# A nanobody against a Paraburkholderia metal ABC transporter ATPase

The target was a metal ABC transporter ATPase from an unclassified Paraburkholderia, possibly a single domain of it.

Target sequence: MQIVYLGFAGTSQIEAEAASQLVRLERFSRSIAGCDLVIESVHAALPDHRANMPPGDARGRLFEARLDLIMRSGELVPIKRCVDANAQAAIQAAFNSAEEQLACNPVRSRS

Starting nanobody, numbered sequentially like the target: QVQLQESGGGLVQPGGSLRLSCAASGTDVRYNPMGWYRQAPGKERELVASISSSGYTYYAESVEGRFTISRDNVKNTLYLQMNSLKPEDTAMYYCRDRYDDSWGQGTQVTVSS

The predicted pose of the binder on its target:
Amino acid sequence: MQIVYLGFAGTSQIEAEAASQLVRLERFSRSIAGCDLVIESVHAALPDHRANMPPGDARGRLFEARLDLIMRSGELVPIKRCVDANAQAAIQAAFNSAEEQLACNPVRSRS
Amino acid sequence: QVQLQESGGGLVQPGGSLRLSCAASGTDVRYNPMGWYRQAPGKERELVASISSSGYTYYAESVEGRFTISRDNVKNTLYLQMNSLKPEDTAMYYCRDRYDDSWGQGTQVTVSS
């Protein structure tokens, strides 16, 4: 797995979270050759008095995690983007979505 | 809004070469999973080559060793270098951006003696 950081520097905590989450996909190794993770810092745009609870960190930052599955067929399968004020939580949500999607699409027959 | 424009197709004799280009706007090809697909008349569209966000490449068995996918991040352009072309490579070739789920309009490649 390769991790791409956009707009911020990665940390050992983020690397450890990604490695931990990757274990969840091992049971799908017959269909998956690997994955790529892109993490981007984004700035929350808050409406005036309608701002929800501030979801960002102390600086109003959010982190967007995008997980791309590399199928053994060669097809690339992007998982829906997941955004959180905590980068590790965004990563966890992306892997939750990937595992759910893979579980709902059982291994195809040999033909 | 994402737009993909293919070019570089044409008529070529067996054994010839072509380079297809896919110029992108509204997205950054460096970080997007992208691919080249082809569809011959009466056949299903098939994956020819793909390149992941990190640069991992895949080639269909029928084109491996003859085709090379690459991208130029400065020009925001995806390429397919096609060498040693065969009549069975005749098809409409499409660029696809998997991140934005976008297709180009296609460029025709015809390999005929």

Every structure and effect described here is a model's prediction, and none was tested in the lab.

## CDR3 at the target's Leu76

The first mutation was R98H. The binder's Arg98 hydrogen-bonded to the backbone of the target's Leu76 and rested against Leu76 and Pro78. Incorporating R98H reduced predicted affinity. Histidine kept only the packing with Leu76, probably because it lacked arginine's reach, so the starting design remained the current lead.

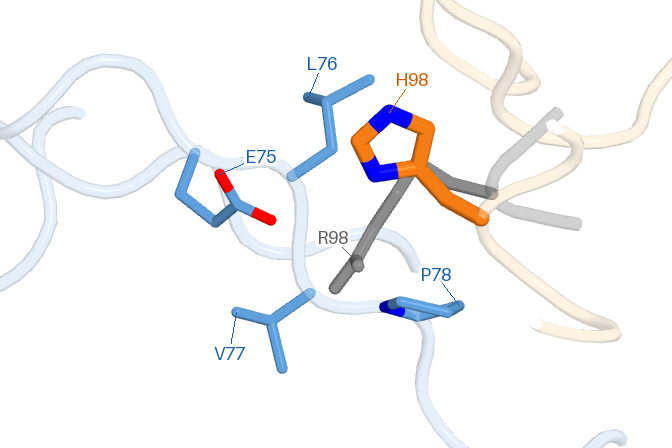
R98H beside the target's Glu75, Leu76 and Pro78, with the old side chain gray, the new one orange and target residues blue. Each close-up shows one of several predicted models, with close polar atoms joined by dashes; the discussion ignores those that don't recur across predictions.

## CDR2 around the target's Asp36

I51W replaced a CDR2 isoleucine that only grazed the target's Leu76. What it did, basically, was cut predicted binding sharply. No reliable binding pose emerged. So marginal a contact does not explain the loss, though tryptophan may have disturbed the nanobody's own packing.

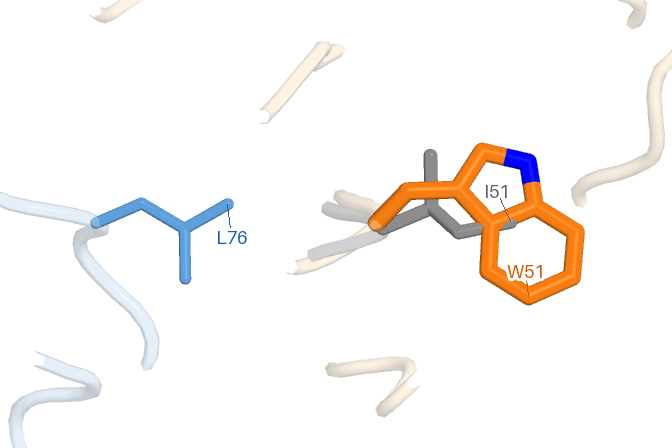
I51W laid onto the earlier design's pose, near the target's Leu76.

Next came S52Y, at a serine that hydrogen-bonded to the target's Asp36 and lay against its Ile70 and Leu76. When binding was modelled, this variant came out far weaker than the current lead. It had no convincing placement on the target, suggesting that the serine's niche could not hold an aromatic ring.

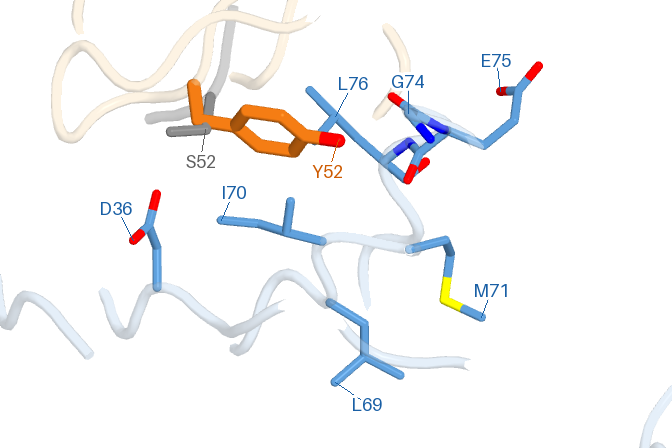
S52Y laid onto the earlier design's pose, among the target's Asp36, Ile70 and Leu76.

S54K altered a serine that touched the target's Gln2 and hydrogen-bonded to its Asp36 through both backbone and side chain. Given this mutation, the binder was expected to bind much worse. Its position on the target became uncertain. Lysine could in principle pair with aspartate, but was perhaps too long for this close approach.

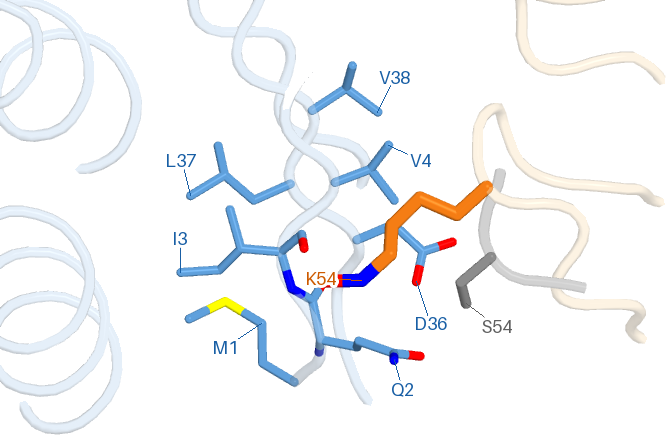
S54K with the target's Gln2, Val4 and Asp36.

Further along CDR2, Y56L replaced a tyrosine lying against the target's Ile70. As a result, predicted affinity rose, and this variant became the current lead. Leu56 merely brushed the target's Gln2, Asp36 and Ile70. Those light contacts do not account for the gain, although a smaller hydrophobic side chain may have fitted more easily.

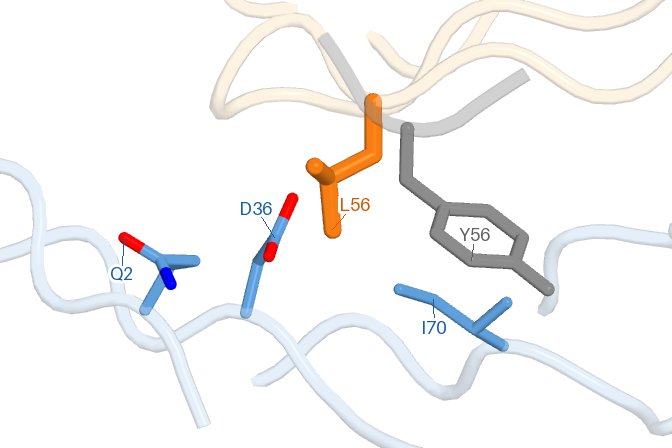
Y56L near the target's Gln2, Asp36 and Ile70.

One variant combined S54H and R98Y. The binder's Ser54 held the target's Asp36, while Arg98, in the current lead, added a salt bridge with the target's Glu75 to its backbone bond with Leu76. In the model, this variant seemed to bind far more weakly. His54 kept the Asp36 bonds and spread along the target's Gln2, Ile3 and Val4, but Tyr98 offered only packing against Leu76 and Pro78. Either mutation could have been responsible.

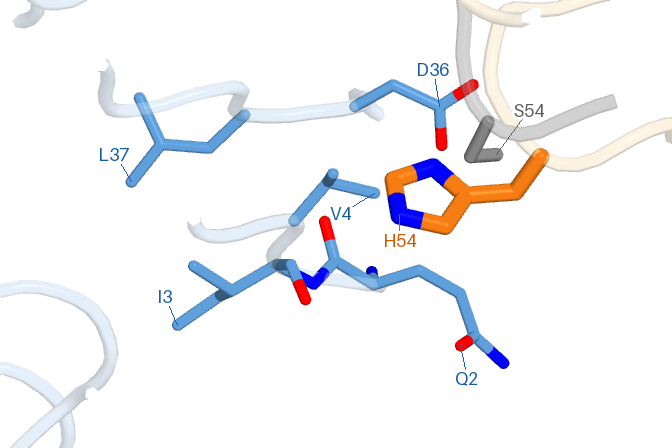
S54H with the target's Gln2, Ile3, Val4 and Asp36.

## CDR1 near the target's Arg66

Y31V changed a tyrosine that covered the target's Val4 and Leu6 and made a backbone hydrogen bond to its Arg66. Incorporating it lowered predicted affinity. Val31 leaned on Arg66 and bonded through its backbone to the target's Arg81, while the binder's Tyr99 lost contacts with both arginines. Valine was probably too short to reach the hydrophobic patch.

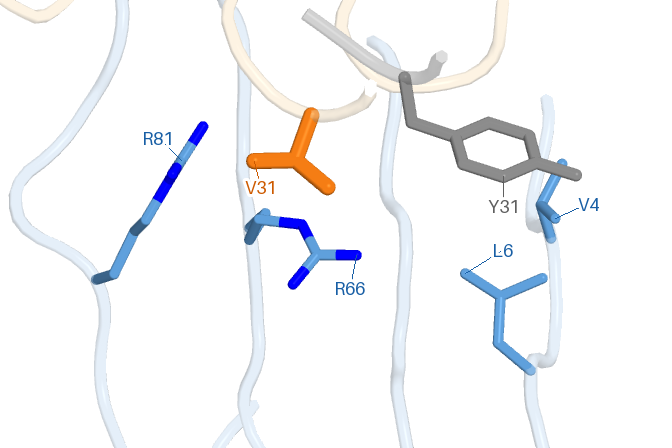
Y31V with the target's Val4, Leu6, Arg66 and Arg81.

Next door, N32E replaced an asparagine that, in the current lead, hardly met the target's Arg66. The mutation basically left predicted binding as it was, and was not kept. Glu32 formed salt bridges with the target's Arg66 and Arg81, but the binder's Ser53 and Tyr99 gave up hydrogen bonds to those arginines. The new interactions may simply have replaced old ones.

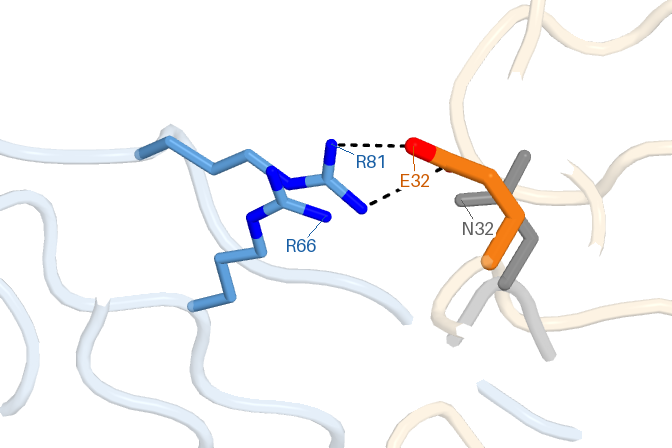
N32E with the target's Arg66 and Arg81.

## Along the target's Ser73 to Pro78

I51L and R98K came together, at the isoleucine that skimmed the target's Leu76 and the arginine that held its Glu75 and Leu76. Assessed computationally, the variant bound less strongly than the current lead. Leu51 remained peripheral. Lys98 preserved the salt bridge but lost the bond to the Leu76 backbone and the Pro78 contact. That suggested charge alone was insufficient, though I51L may have contributed.

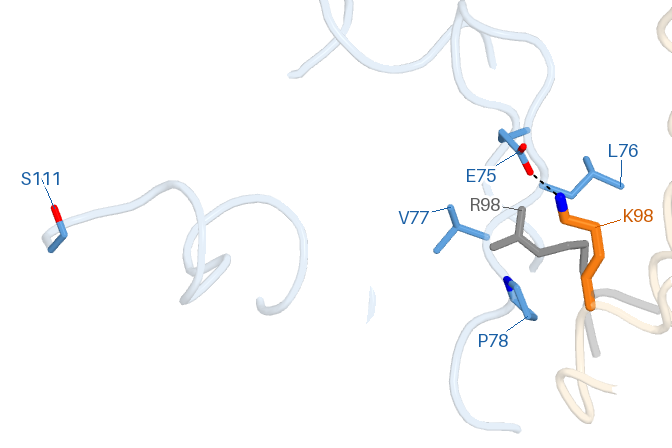
R98K beside the target's Glu75, Leu76 and Pro78.

Another pair was N32T and Y58G. The binder's Asn32 made little contact, whereas Tyr58 hydrogen-bonded to the backbone of the target's Ser73 and lay across Ser73 and Gly74. With these mutations, the binder was predicted to bind much worse. Thr32 found no lasting partner, and Gly58 scarcely reached the target's Ile70 and Gly74. Losing the ring was a plausible cause, but this variant could not separate the two changes.

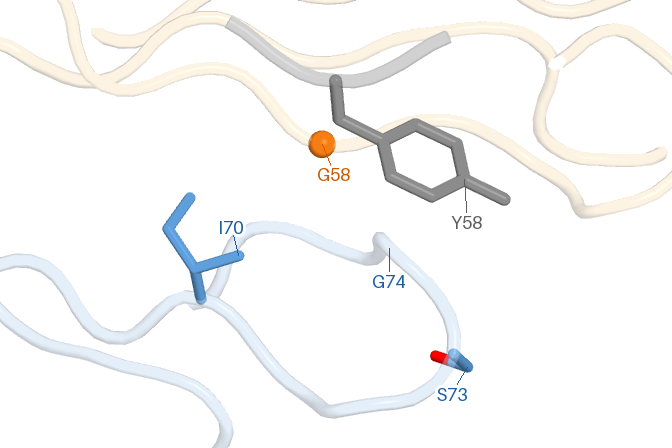
Y58G near the target's Ile70, Ser73 and Gly74.

Y58K changed that same tyrosine over the target's Ser73 and Gly74, this time alone. As a result, computed affinity fell. Lys58 still touched Gly74 but lost Ser73 entirely. A flat ring tipped with a hydroxyl apparently suited this exposed backbone better than a flexible chain.

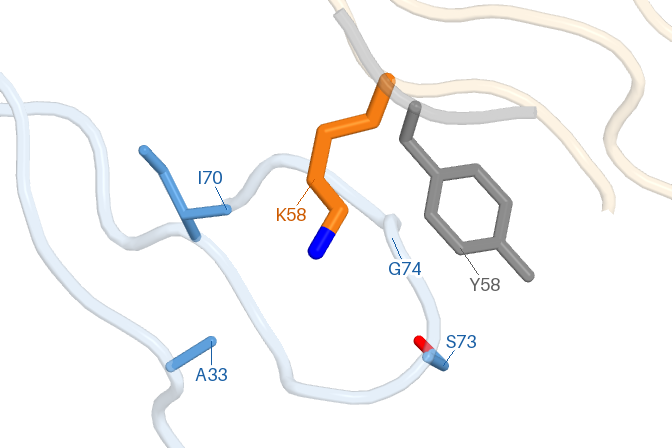
Y58K near the target's Ser73 and Gly74.

R98L returned to the arginine spanning the target's Glu75, Leu76 and Pro78. The variant appeared, in the prediction, to bind less strongly than the current lead. Leu98 packed against Leu76 and Pro78 but could make neither the salt bridge nor the hydrogen bond. Every replacement tried here lost the bond to the Leu76 backbone, pointing to it as an important part of arginine's role.

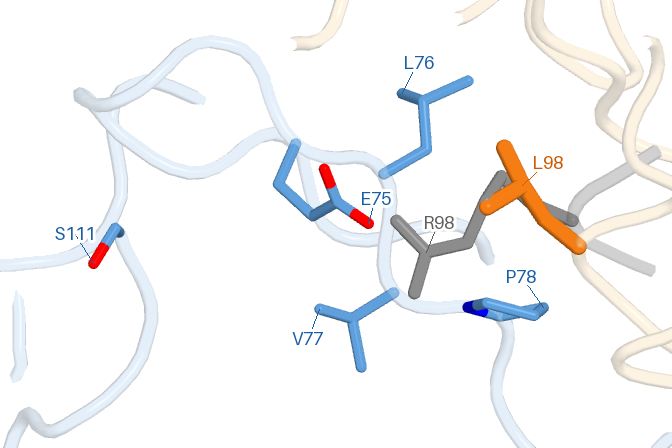
R98L beside the target's Glu75, Leu76 and Pro78.

## CDR1, CDR2 and CDR3 across the target's sheet

Y31L arrived with Y99D. The binder's Tyr31 covered the target's Val4 and Leu6, while Tyr99 lay against its Arg66, Pro78 and Arg81 and hydrogen-bonded to Arg81. Incorporating the pair boosted predicted affinity, and both joined Y56L in the current lead.

Leu31 nestled against the target's Leu6, Val38 and Arg66, Asp99 formed a salt bridge with Arg81, and the binder's Arg30 gained one with the target's Glu40. Better hydrophobic fit and complementary charge were both plausible reasons, but this variant could not apportion the credit.

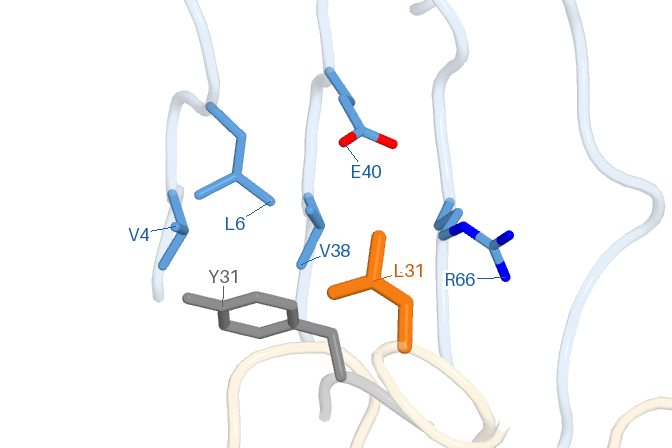
Y31L with the target's Val4, Leu6, Val38, Glu40 and Arg66.

S54G removed a side chain from the serine that now hydrogen-bonded to the target's Gln2 and Asp36 and touched its Val4. What this did, basically, was strengthen predicted binding, and it was carried forward. Gly54 bonded to Gln2 and Asp36 using only its backbone. Glycine's small size and flexibility may have let the loop settle more comfortably, consistent with the poor showing of the lysine and histidine variants.

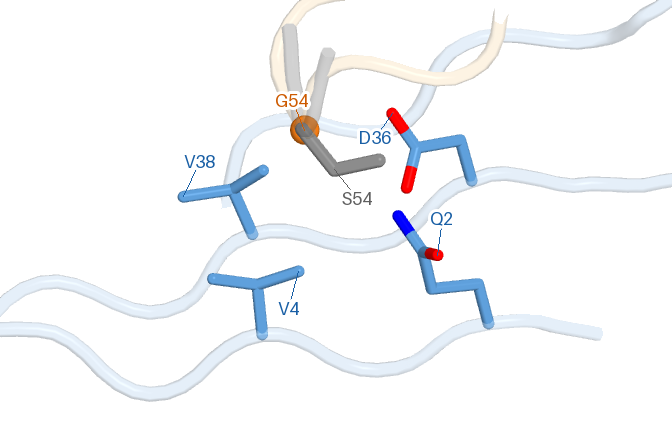
S54G with the target's Gln2, Val4 and Asp36.

S52R changed the serine that hydrogen-bonded to the target's Asp36 and now packed among Asp36, Asp68 and Leu76. Its computed binding was far weaker than the current lead's. Arg52 did form a salt bridge with Asp36, but the whole binder shifted. Its Arg30 lost the target's Glu40, its Leu31 lost Val38, and its Arg98 moved close to the like-charged Arg81. Making room for arginine apparently cost more than the new pairing returned.

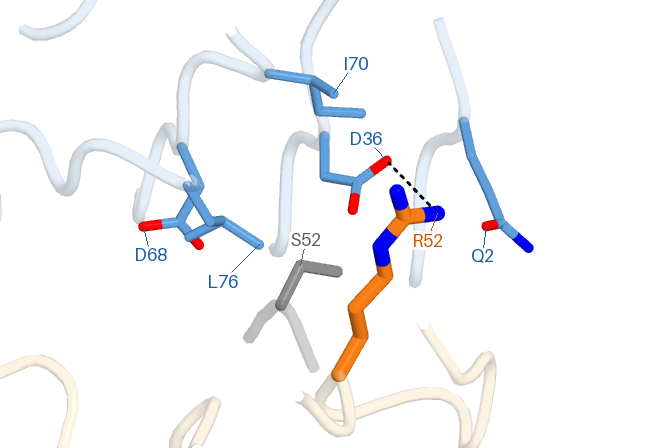
S52R among the target's Asp36, Asp68, Ile70 and Leu76.

L31Y restored tyrosine where leucine sat against the target's Leu6, Val38 and Arg66, leaving the binder's Asp99 in place. Given L31Y, the binder was expected to bind worse. Tyr31 retained only Leu6, and the salt bridge from the binder's Arg30 to the target's Glu40 disappeared. This isolated a benefit of leucine, which seemed to fit where tyrosine was too bulky and valine, earlier, too short.

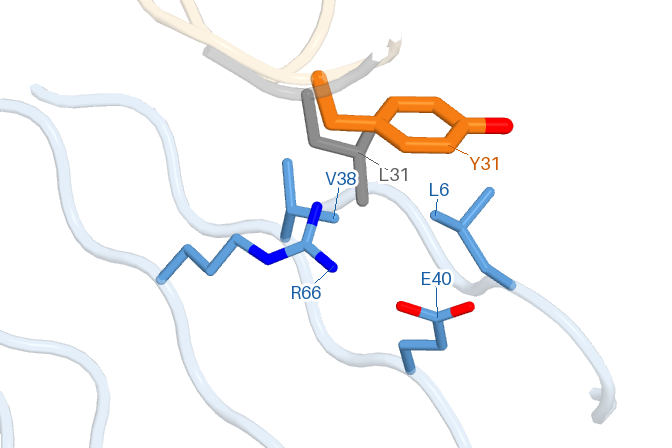
L31Y with the target's Leu6, Val38, Glu40 and Arg66.

## CDR2 at the target's Asp36, Asp68 and Ile70

S53R and G54N were introduced together. The binder's Ser53 hydrogen-bonded to the target's Asp68 through backbone and side chain, and Gly54 held the target's Gln2 and Asp36. As a result of the pair, predicted affinity dropped steeply. The model found no dependable pose. Both mutations added bulk to a closely seated loop, and either might have dislodged it.

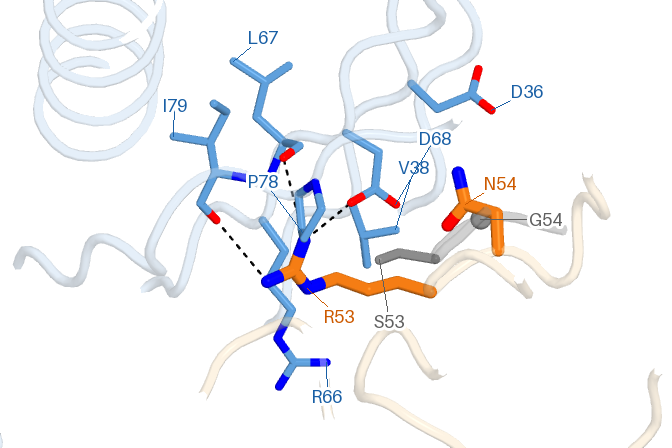
S53R and G54N near the target's Asp36, Val38, Arg66 and Asp68.

L56I swapped in an isomer for the leucine that by now packed against the target's Gln2, Asp36 and Ile70. The modelled variant seemed to bind about as strongly as the current lead, which kept its leucine. Ile56 touched the same residues, suggesting that size and hydrophobicity mattered more here than branching.

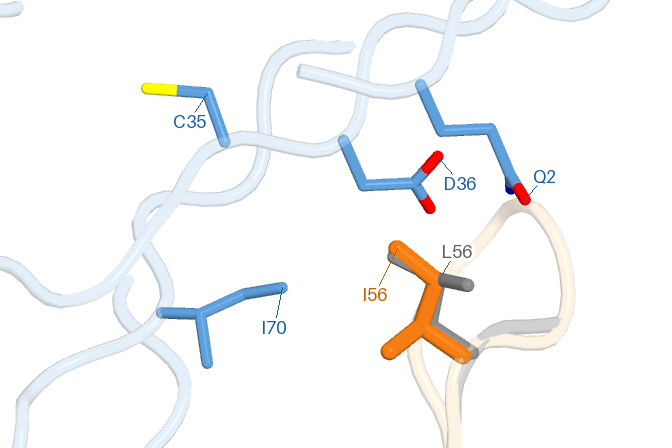
L56I with the target's Gln2, Asp36 and Ile70.

S52K placed lysine at the serine tucked among the target's Asp36, Asp68 and Leu76. Incorporating it greatly reduced predicted affinity. No trustworthy pose was found. Together with tyrosine and arginine, this suggested a site too tight for large side chains, even ones complementary in charge.

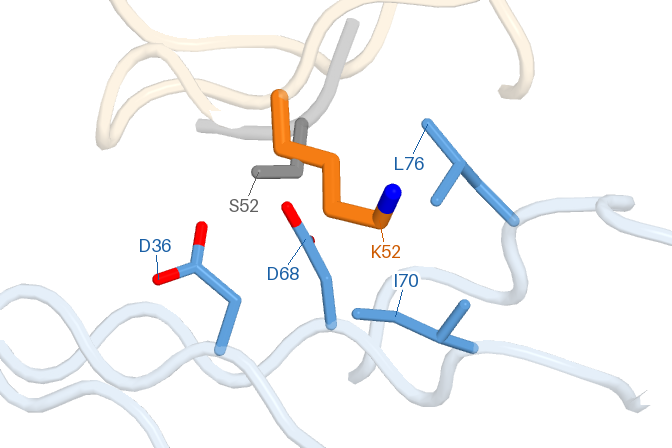
S52K laid onto the earlier design's pose, among the target's Asp36, Asp68, Ile70 and Leu76.

## The whole interface

The best design carried Y31L, S54G, Y56L and Y99D. It was predicted to bind far better than the starting nanobody, with a confidently modelled interface.

Final sequence: QVQLQESGGGLVQPGGSLRLSCAASGTDVRLNPMGWYRQAPGKERELVASISSGGLTYYAESVEGRFTISRDNVKNTLYLQMNSLKPEDTAMYYCRDRDDDSWGQGTQVTVSS

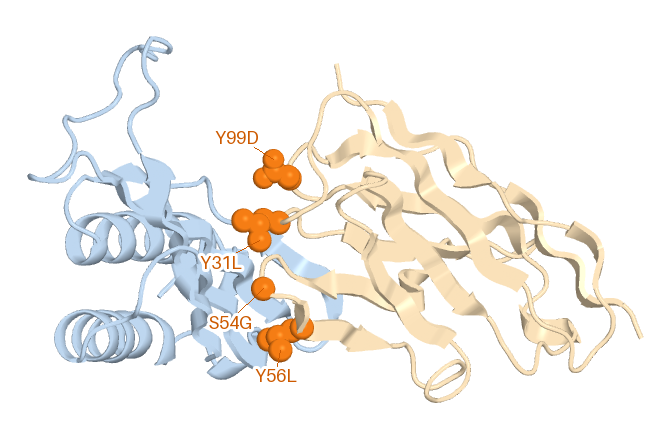
The final complex, with the target pale blue, the binder pale orange and side chains that differ from the start as orange spheres.

The predictions favored a compact CDR2 against this target's strands: the binder's Ser52 and Ser53 hydrogen-bonding to the target's Asp36 and Asp68, and Gly54 approaching with its backbone. Medium-sized aliphatic side chains suited the flanks, with leucine at binder position 31 over the target's Leu6 and Val38, and leucine or isoleucine at 56 beside its Ile70.

Along the target's Ser73 to Pro78, the models preferred the binder's Tyr58 and Arg98, each combining packing with a hydrogen bond to the target's backbone. The binder's Pro33, Tyr37, Leu47 and Ser50 also supported this stretch but were never varied. Salt bridges from the binder's Arg30 to the target's Glu40 and from Asp99 to the target's Arg81 completed the interface, although their separate worth was not established.

The predictions argued against tryptophan at binder position 51, bulk at 52 to 54, and replacing Tyr58 or Arg98. In particular, the target's aspartates were no invitation for long, positive side chains in CDR2, where small residues were favored.